The target is CheD from Alicyclobacillus, a probable chemoreceptor glutamine deamidase. The site of interest spans helical stretches, their neighbouring loops and a little strand, mixing charged side chains with hydrophobic ones.

The target sequence is: MVDDEVEIRVGIAEGAILRGPGRLVTTGLGSCVGVVIYDAVGHVAGLAHVMLPESPSPDTKAPQKYADTAIDWLIREIVHAGGSPLRLRAKYAGGAQMFQGVKMETLRVGERNAEAVKKRLADRGIPVIGRDVGGHQGRTLWFDLPSCVLTVRTVRGDMRVL

The binder is a 123-residue nanobody, which starts as: EVQLVESGGRLVRTGGSLRLSCAASGFTFRRSIMGWFRQAPGKEREVVAAIIDEDFGATHASFVKGRFTISRDNAKNTVYLQMNSLKPEDTAVYYCAARLMSAEDPDGENLYWGQGTQVTVSS

The two are predicted to dock like this:
């Protein structure tokens, strides 16, 4: 039997593409960033759960793990699935600083991830329609087609719609 | 000021080939997404092809599958449409289009258009 609702869960350093009505979900976004790229008219979207800002190699076997390769992977997969480059838009959330009191020289991976996502989307000419980055709380997010709404929930229960 | 100037449209016989060019100025070309649209008489403007970068993100409408190829040259601020195996139904005005983020449109919600170039394919 075909389910009424398609729901695809995306784990850490993973990505997935959704075609047609349904939901992309990822949880456990501390310093990681959940990046959604979508074509609202084409009803195609992708979600990547990005852990690190920059890939050490353009040929990485885990492109979804790094902001730069994950964004290119999302674009490539959405275009392959019939999405139009001219209609692509993005939303993203995450990049929290999970531990307060960390010394200044400790890498702030969340901030670096959010900046890397922002930079790569700009380099690829993809408009950012909504973002919810930083802070000190973990996040869960889900993206719905065809509405193209990204919902962000913090561990304390705060909700935002992007 | 954003300017897109198409060239290369002309009369060509069925089965022929044609290369359209679009010269862009007034914006950061490398950060734009470029496309070609066409409009036949009495029809709505439709996307033919789009491209994100020289080696990335090219896509083509199904009705031109295998016959047309979009490309871009960032050094020359130019996007191209190579049109092969032309058919009478390809007769249209072809428009260059750009999507870019600017001070006036920071979210890139609008397309910028050229004036168009006429392609006519005779039977």
């Amino acid at each position: 039997m075909v389910d009424d609702e398609v729901e695809i869960r995306v784990g850490i350093a993973e990505g997935a593409i959704l075609r047609g009505p349904g939901r992309l979900v990822t949880t456990g976004l501390g310093s990681c960033v959940g990046v959604v790229i979508y074509d609202a008219v084409g009803h195609v979207a992708g979600l990547a759960h990005v852990m690190l800002p920059e890939s050490p190699s353009p040929d990485t076997k885990a492109p979804q793990k790094y902001a730069d390769t994950a964004i290119d992977w999302l674009i490539r997969e959405i275009v392959h699935a019939g999405g139009s480059p001219l209609r692509l838009r993005a939303k993203y959330a995450g990049g929290a600083q999970m531990f307060q009191g960390v010394k200044m020289e400790t890498l702030r991976v969340g901030e670096r991830n959010a900046e890397a996502v922002k930079k790569r989307l700009a380099d690829r000419g993809i408009p950012v329609i909504g973002r919810d980055v930083g802070g000190h709380q973990g996040r869960t997010l889900w993206f719905d087609l065809p509405s193209c709404v990204l919902t962000v929930r913090t561990v304390r229960g705060d909700m935002r719609v992007l | 000021e954003v300017q897109l100037v198409e060239s290369g449209g002309r009369l060509v016989r069925t089965g022929g080939s044609l290369r359209l060019s679009c010269a862009a100025s007034g914006f950061t070309f490398r950060r734009s997404i470029m496309g070609w649209f066409r409009q036949a008489p009495g029809k709505e403007r439709e996307v033919v092809a789009a491209i994100i970068d020289e080696d990335f993100g090219a896509t083509h409408a199904s009705f031109v599958k295998g016959r047309f190829t979009i490309s871009r040259d960032n050094a020359k601020n130019t996007v191209y449409l190579q049109m092969n195996s032309l058919k009478p139904e390809d007769t249209a005005v072809y428009y260059c289009a750009a999507r870019l983020m600017s001070a006036e449109d920071p979210d890139g919600e609008n397309l910028y258009w050229g004036q168009g170039t006429q392609v006519t394919v005779s039977s």

All structures and binding effects here are computed predictions, and none comes from measurement. Residues are numbered sequentially along each chain, without an antibody numbering scheme. Each mutant is made from, and compared with, the best design so far, called the baseline.

The starting nanobody has no reliable placement on the target, so F56 in its CDR2 has no contacts we can name. What does F56S do to binding? It is predicted to impair it. The mutant cannot be placed reliably either, so contacts offer no explanation, and the starting design remains the baseline.

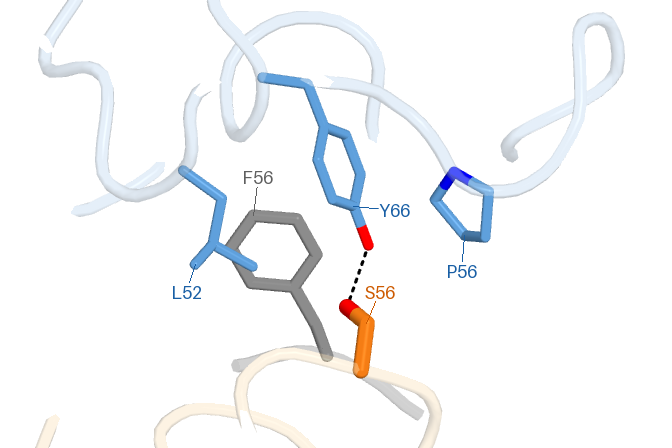
F56S is shown near target L52, P56 and Y66, with the old binder laid onto the new pose, the old side chain gray, the new one orange and target residues blue. Only one of the repeated predictions is pictured each time, with dashes for its possible hydrogen bonds; the description keeps to bonds found in a majority of the models.

Now take R31Y in CDR1 together with D55G and F56I in CDR2, again with no trustworthy contacts to start from. How would you characterise their impact on the bound state? The modelled bound state is destabilised. Its geometry stays uncertain, and the effects of the three substitutions cannot be separated.

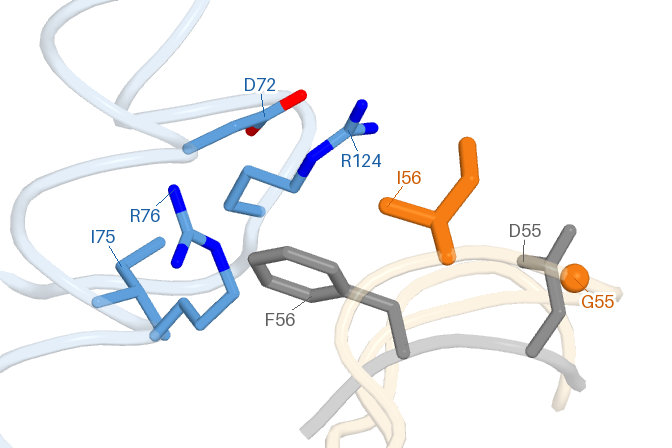
F56I and D55G are shown with target D72, I75, R76 and R124.

The binder's F56 still has no defined partners. Does F56L raise, lower or preserve binding? It raises predicted binding greatly. The nanobody now takes a definite position, with L56 resting against target D72, I75 and R124. Leucine probably fits between the isoleucine and the hydrocarbon portions of the charged residues, where a rigid ring may be awkward and serine too small and polar. F56L enters the baseline.

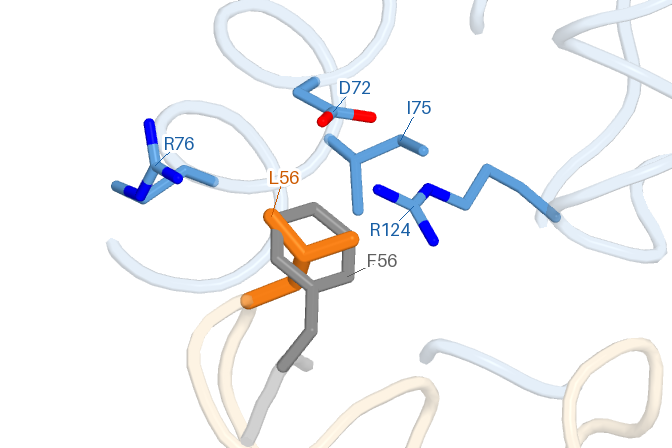
F56L is shown with target D72, I75, R76 and R124.

In CDR3, L111 only grazes target L86. What does swapping it for its isomer, L111I, do to binding? It is predicted to impair it severely, leaving no dependable placement. So slight a contact does not explain the loss, though moving the branch closer to the backbone may disturb the loop.

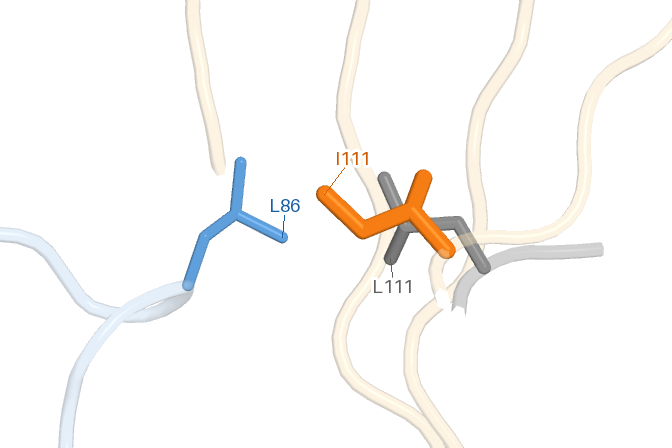
L111I is shown beside target L86.

I33 in CDR1 lies against target P85 and L86. How does the bound state respond to I33W? In the prediction it is strongly destabilised, and no new contacts can be trusted. Tryptophan is hydrophobic like these partners, but its double ring is probably too large for the space.

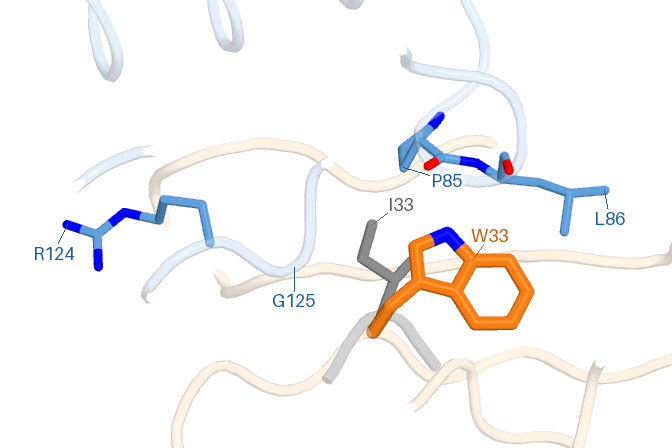
I33W is shown with target P85, L86, R124 and G125.

The binder's R31 leans on target D123 and forms a salt bridge with it. Does R31Y, on its own, raise, lower or preserve binding? It lowers predicted binding sharply, and the complex loses its defined arrangement. The likely reason is that tyrosine has no positive charge to offer the aspartate.

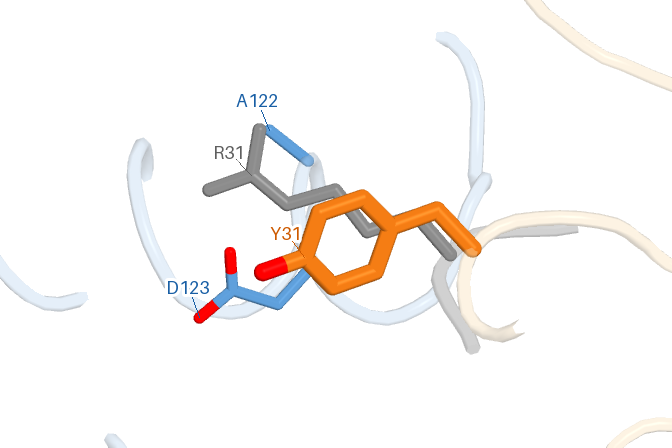
R31Y is shown with target A122 and D123.

P106 in CDR3 makes only glancing contact with target P127. What becomes of binding with P106L? It is predicted to suffer badly, with no clear docking position left. The old contact says little about why. Proline restricts the backbone, so it may be holding CDR3 in a useful shape.

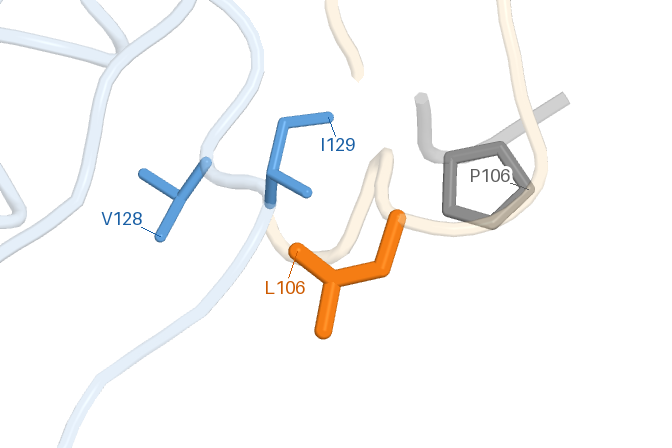
P106L is shown with target V128 and I129.

D55 in CDR2 just brushes target R76. How would you describe the effect of D55S on the bound state? The computed bound state is destabilised. S55 gains a backbone hydrogen bond to R76, but over in CDR3, R99 loses its hydrogen bonds to the backbone of target L88 and G125. The local gain seems to be outweighed by a shift elsewhere in the interface.

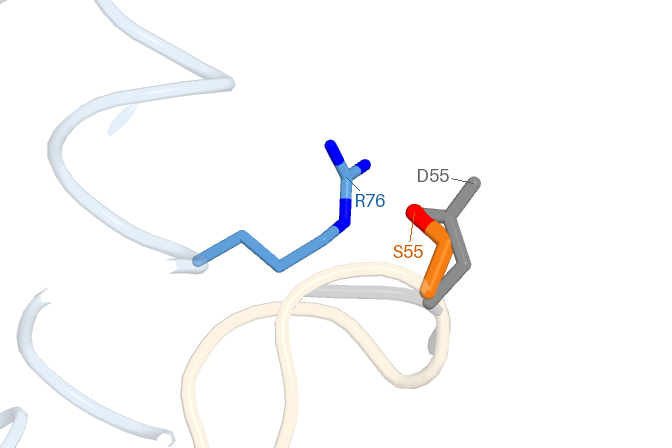
D55S is shown beside target R76.

The binder's R99 hydrogen-bonds to the backbone of target P85, L86, L88 and G125 and rests on L86 and P127, although it sits near the like charge of target R89. Also in CDR3, G108 skims target R89 and P127, and L111 skims L86. Do R99L, G108Y and L111M together strengthen, weaken or preserve binding? They greatly weaken predicted binding, and no credible placement remains. Leucine removes the charge repulsion but cannot make arginine's side-chain hydrogen bonds. That is a plausible cause, though either accompanying substitution could also be responsible.

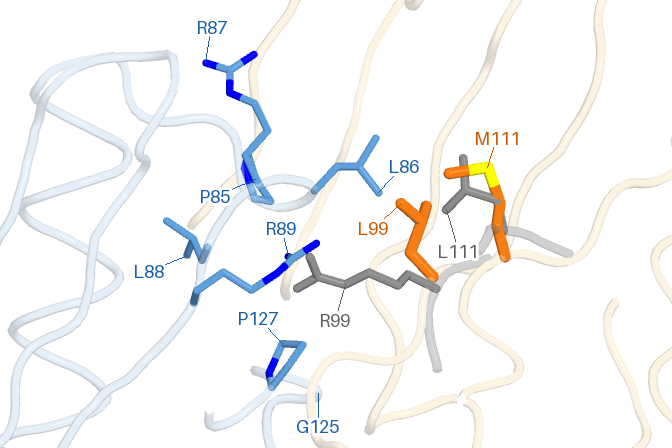
R99L and L111M are shown with target P85 to R89, G125 and P127, the mutant laid onto the baseline's pose.

T59 in CDR2 sits against target P85, while P106 and E109 in CDR3 lightly touch target P127 and R89, respectively. What do T59N, P106N and E109Y do to binding? They are predicted to impair it greatly. N59 hydrogen-bonds to the backbone of target V79 and lies along G82, G83 and S84, Y109 meets P127, and N106 finds no lasting partner. Meanwhile the binder's R31 loses its packing against D123, and its M101 comes away from I126 and P127. The new contacts apparently cost more valuable ones, but no single substitution can be blamed.

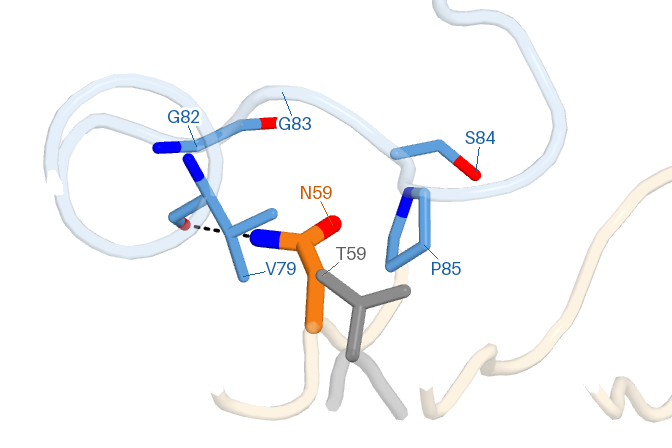
T59N is shown with target V79, G82, G83, S84 and P85.

Return to the binder's R31, paired with target D123. What is the impact of R31F on the bound state? The modelled state is heavily destabilised and has no settled geometry. Phenylalanine behaves as tyrosine does, supporting the inference that this position needs a flexible, positive side chain.

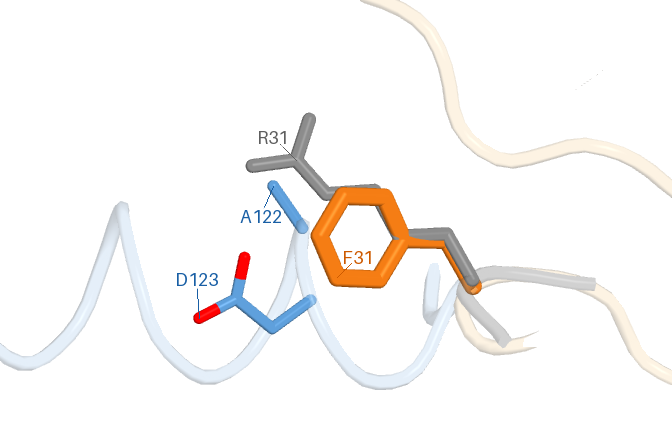
R31F is shown with target A122 and D123, the mutant laid onto the baseline's pose.

The binder's T59 rests on target P85. Does the more hydrophobic T59I raise, lower or preserve binding? It lowers predicted binding by a wide margin. I59 still meets P85, but the binder's I52 parts from target I75 and I126, and its D53 loses a salt bridge with target R124. Trading a hydroxyl for extra hydrocarbon may displace the rest of CDR2.

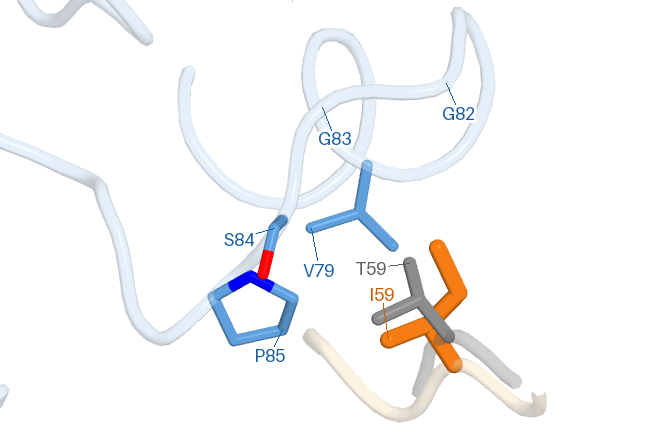
T59I is shown with target V79, G82, G83, S84 and P85.

I51 in CDR2 hardly reaches target P85. What does I51P mean for binding? A large predicted loss, with the nanobody's position now uncertain. Proline lacks a backbone NH and often disrupts strands, so the damage probably lies in the structure supporting CDR2.

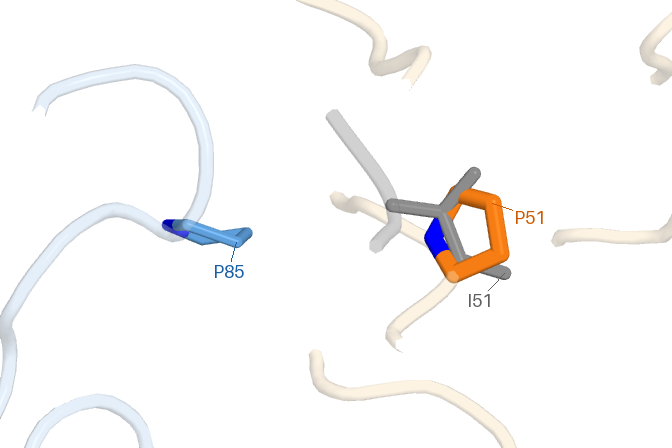
I51P is shown beside target P85.

The baseline still carries only F56L, and its I33 contacts target P85 and L86. How would you characterise the bound state after I33V? It is predicted to be strongly stabilised. V33 keeps both partners. Elsewhere, the binder's R30 gains a salt bridge with target D123, its R31 reaches A122 and its T59 reaches V79, while its I52 leaves I126 and its M101 leaves A122. Removing one carbon may let the surfaces settle together better, which fits the result with bulky tryptophan. I33V joins the baseline.

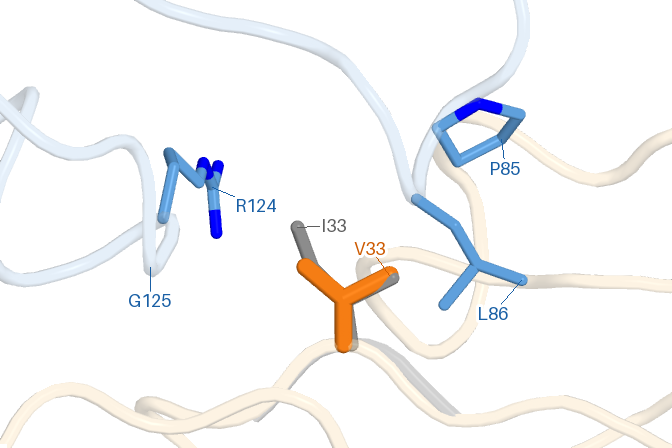
I33V is shown with target P85, L86, R124 and G125.

M101 in CDR3 lies along target G125, I126 and P127. Does M101Y increase, reduce or preserve binding? It reduces predicted binding. Y101 contacts A122 and G125 instead, and the binder's T59 and D107 lose touch with target V79 and I129, respectively. Flexible methionine probably follows this loop better than a flat ring can, and it stays in the baseline.

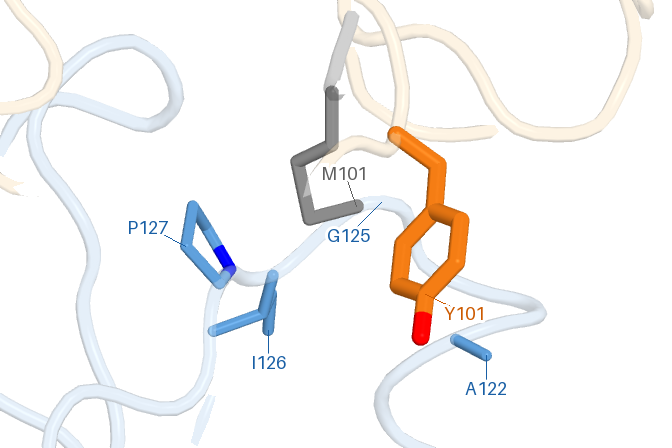
M101Y is shown with target A122, G125, I126 and P127.

The binder's R31 now touches target A122 as well as pairing with D123. Its G57 lies at the fringe of target I75, V79 and P85, and its T59 rests on V79 and P85. What do R31K, G57A and T59N do to binding? They are predicted to improve it. K31 keeps the packing and salt bridge with D123, though not the A122 contact, and the binder's R30 loses its bridge to D123. A57 settles against V79, while N59 keeps threonine's partners and adds a hydrogen bond to the backbone of target G83. A closer fit around V79 and G83 may account for the gain, but the credit belongs to the set, especially as T59N also appears in a much poorer mutant. All three are carried forward.

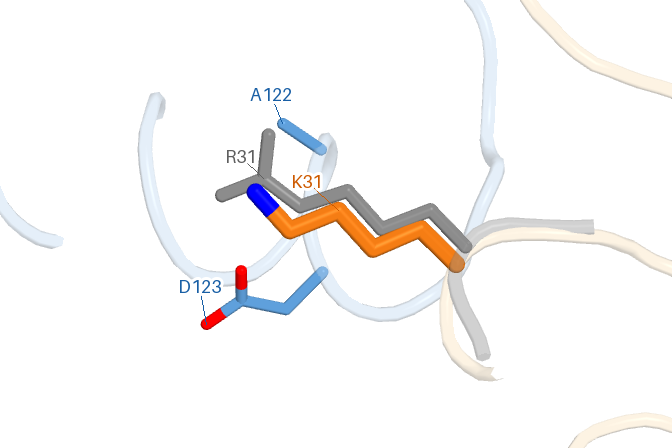
R31K is shown with target A122 and D123.

The best design overall therefore carries R31K, I33V, F56L, G57A and T59N. It has a confidently modelled interface and is predicted to bind far better than the start.

Its sequence is: EVQLVESGGRLVRTGGSLRLSCAASGFTFRKSVMGWFRQAPGKEREVVAAIIDEDLAANHASFVKGRFTISRDNAKNTVYLQMNSLKPEDTAVYYCAARLMSAEDPDGENLYWGQGTQVTVSS

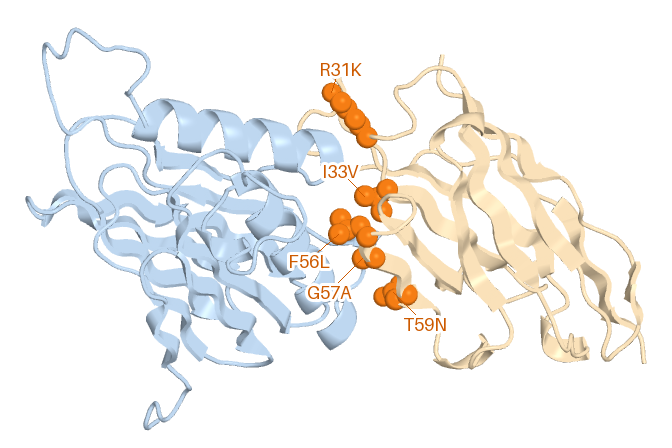
The whole final complex is shown with the target pale blue, the binder pale orange and the side chains that differ from the start as orange spheres.

What, then, does this target want from a binder? The predictions favour modestly sized hydrophobic side chains: leucine at binder position 56 against target D72, I75, R76 and R124, valine at 33 against P85, L86 and G125, and methionine at 101 along G125 to P127. The binder's A50, I52 and framework F37 complete the cover over target P85 and L86, and its D107 rests on I129.

Around that packing, they favour a positive residue at binder position 31 for target D123, aspartate at 53 for target R124, and arginine at 99 to reach the backbone of target L86. Alanine at 57 and asparagine at 59 appear to suit the surface around target V79 and G83, at least together with lysine at 31.

They disfavour aromatic rings at binder positions 31, 33, 56 and 101, serine at 55 or 56, isoleucine at 59 and proline at 51. They also favour keeping the binder's P106 and L111, which scarcely contact the target but may hold the contacting residues in place.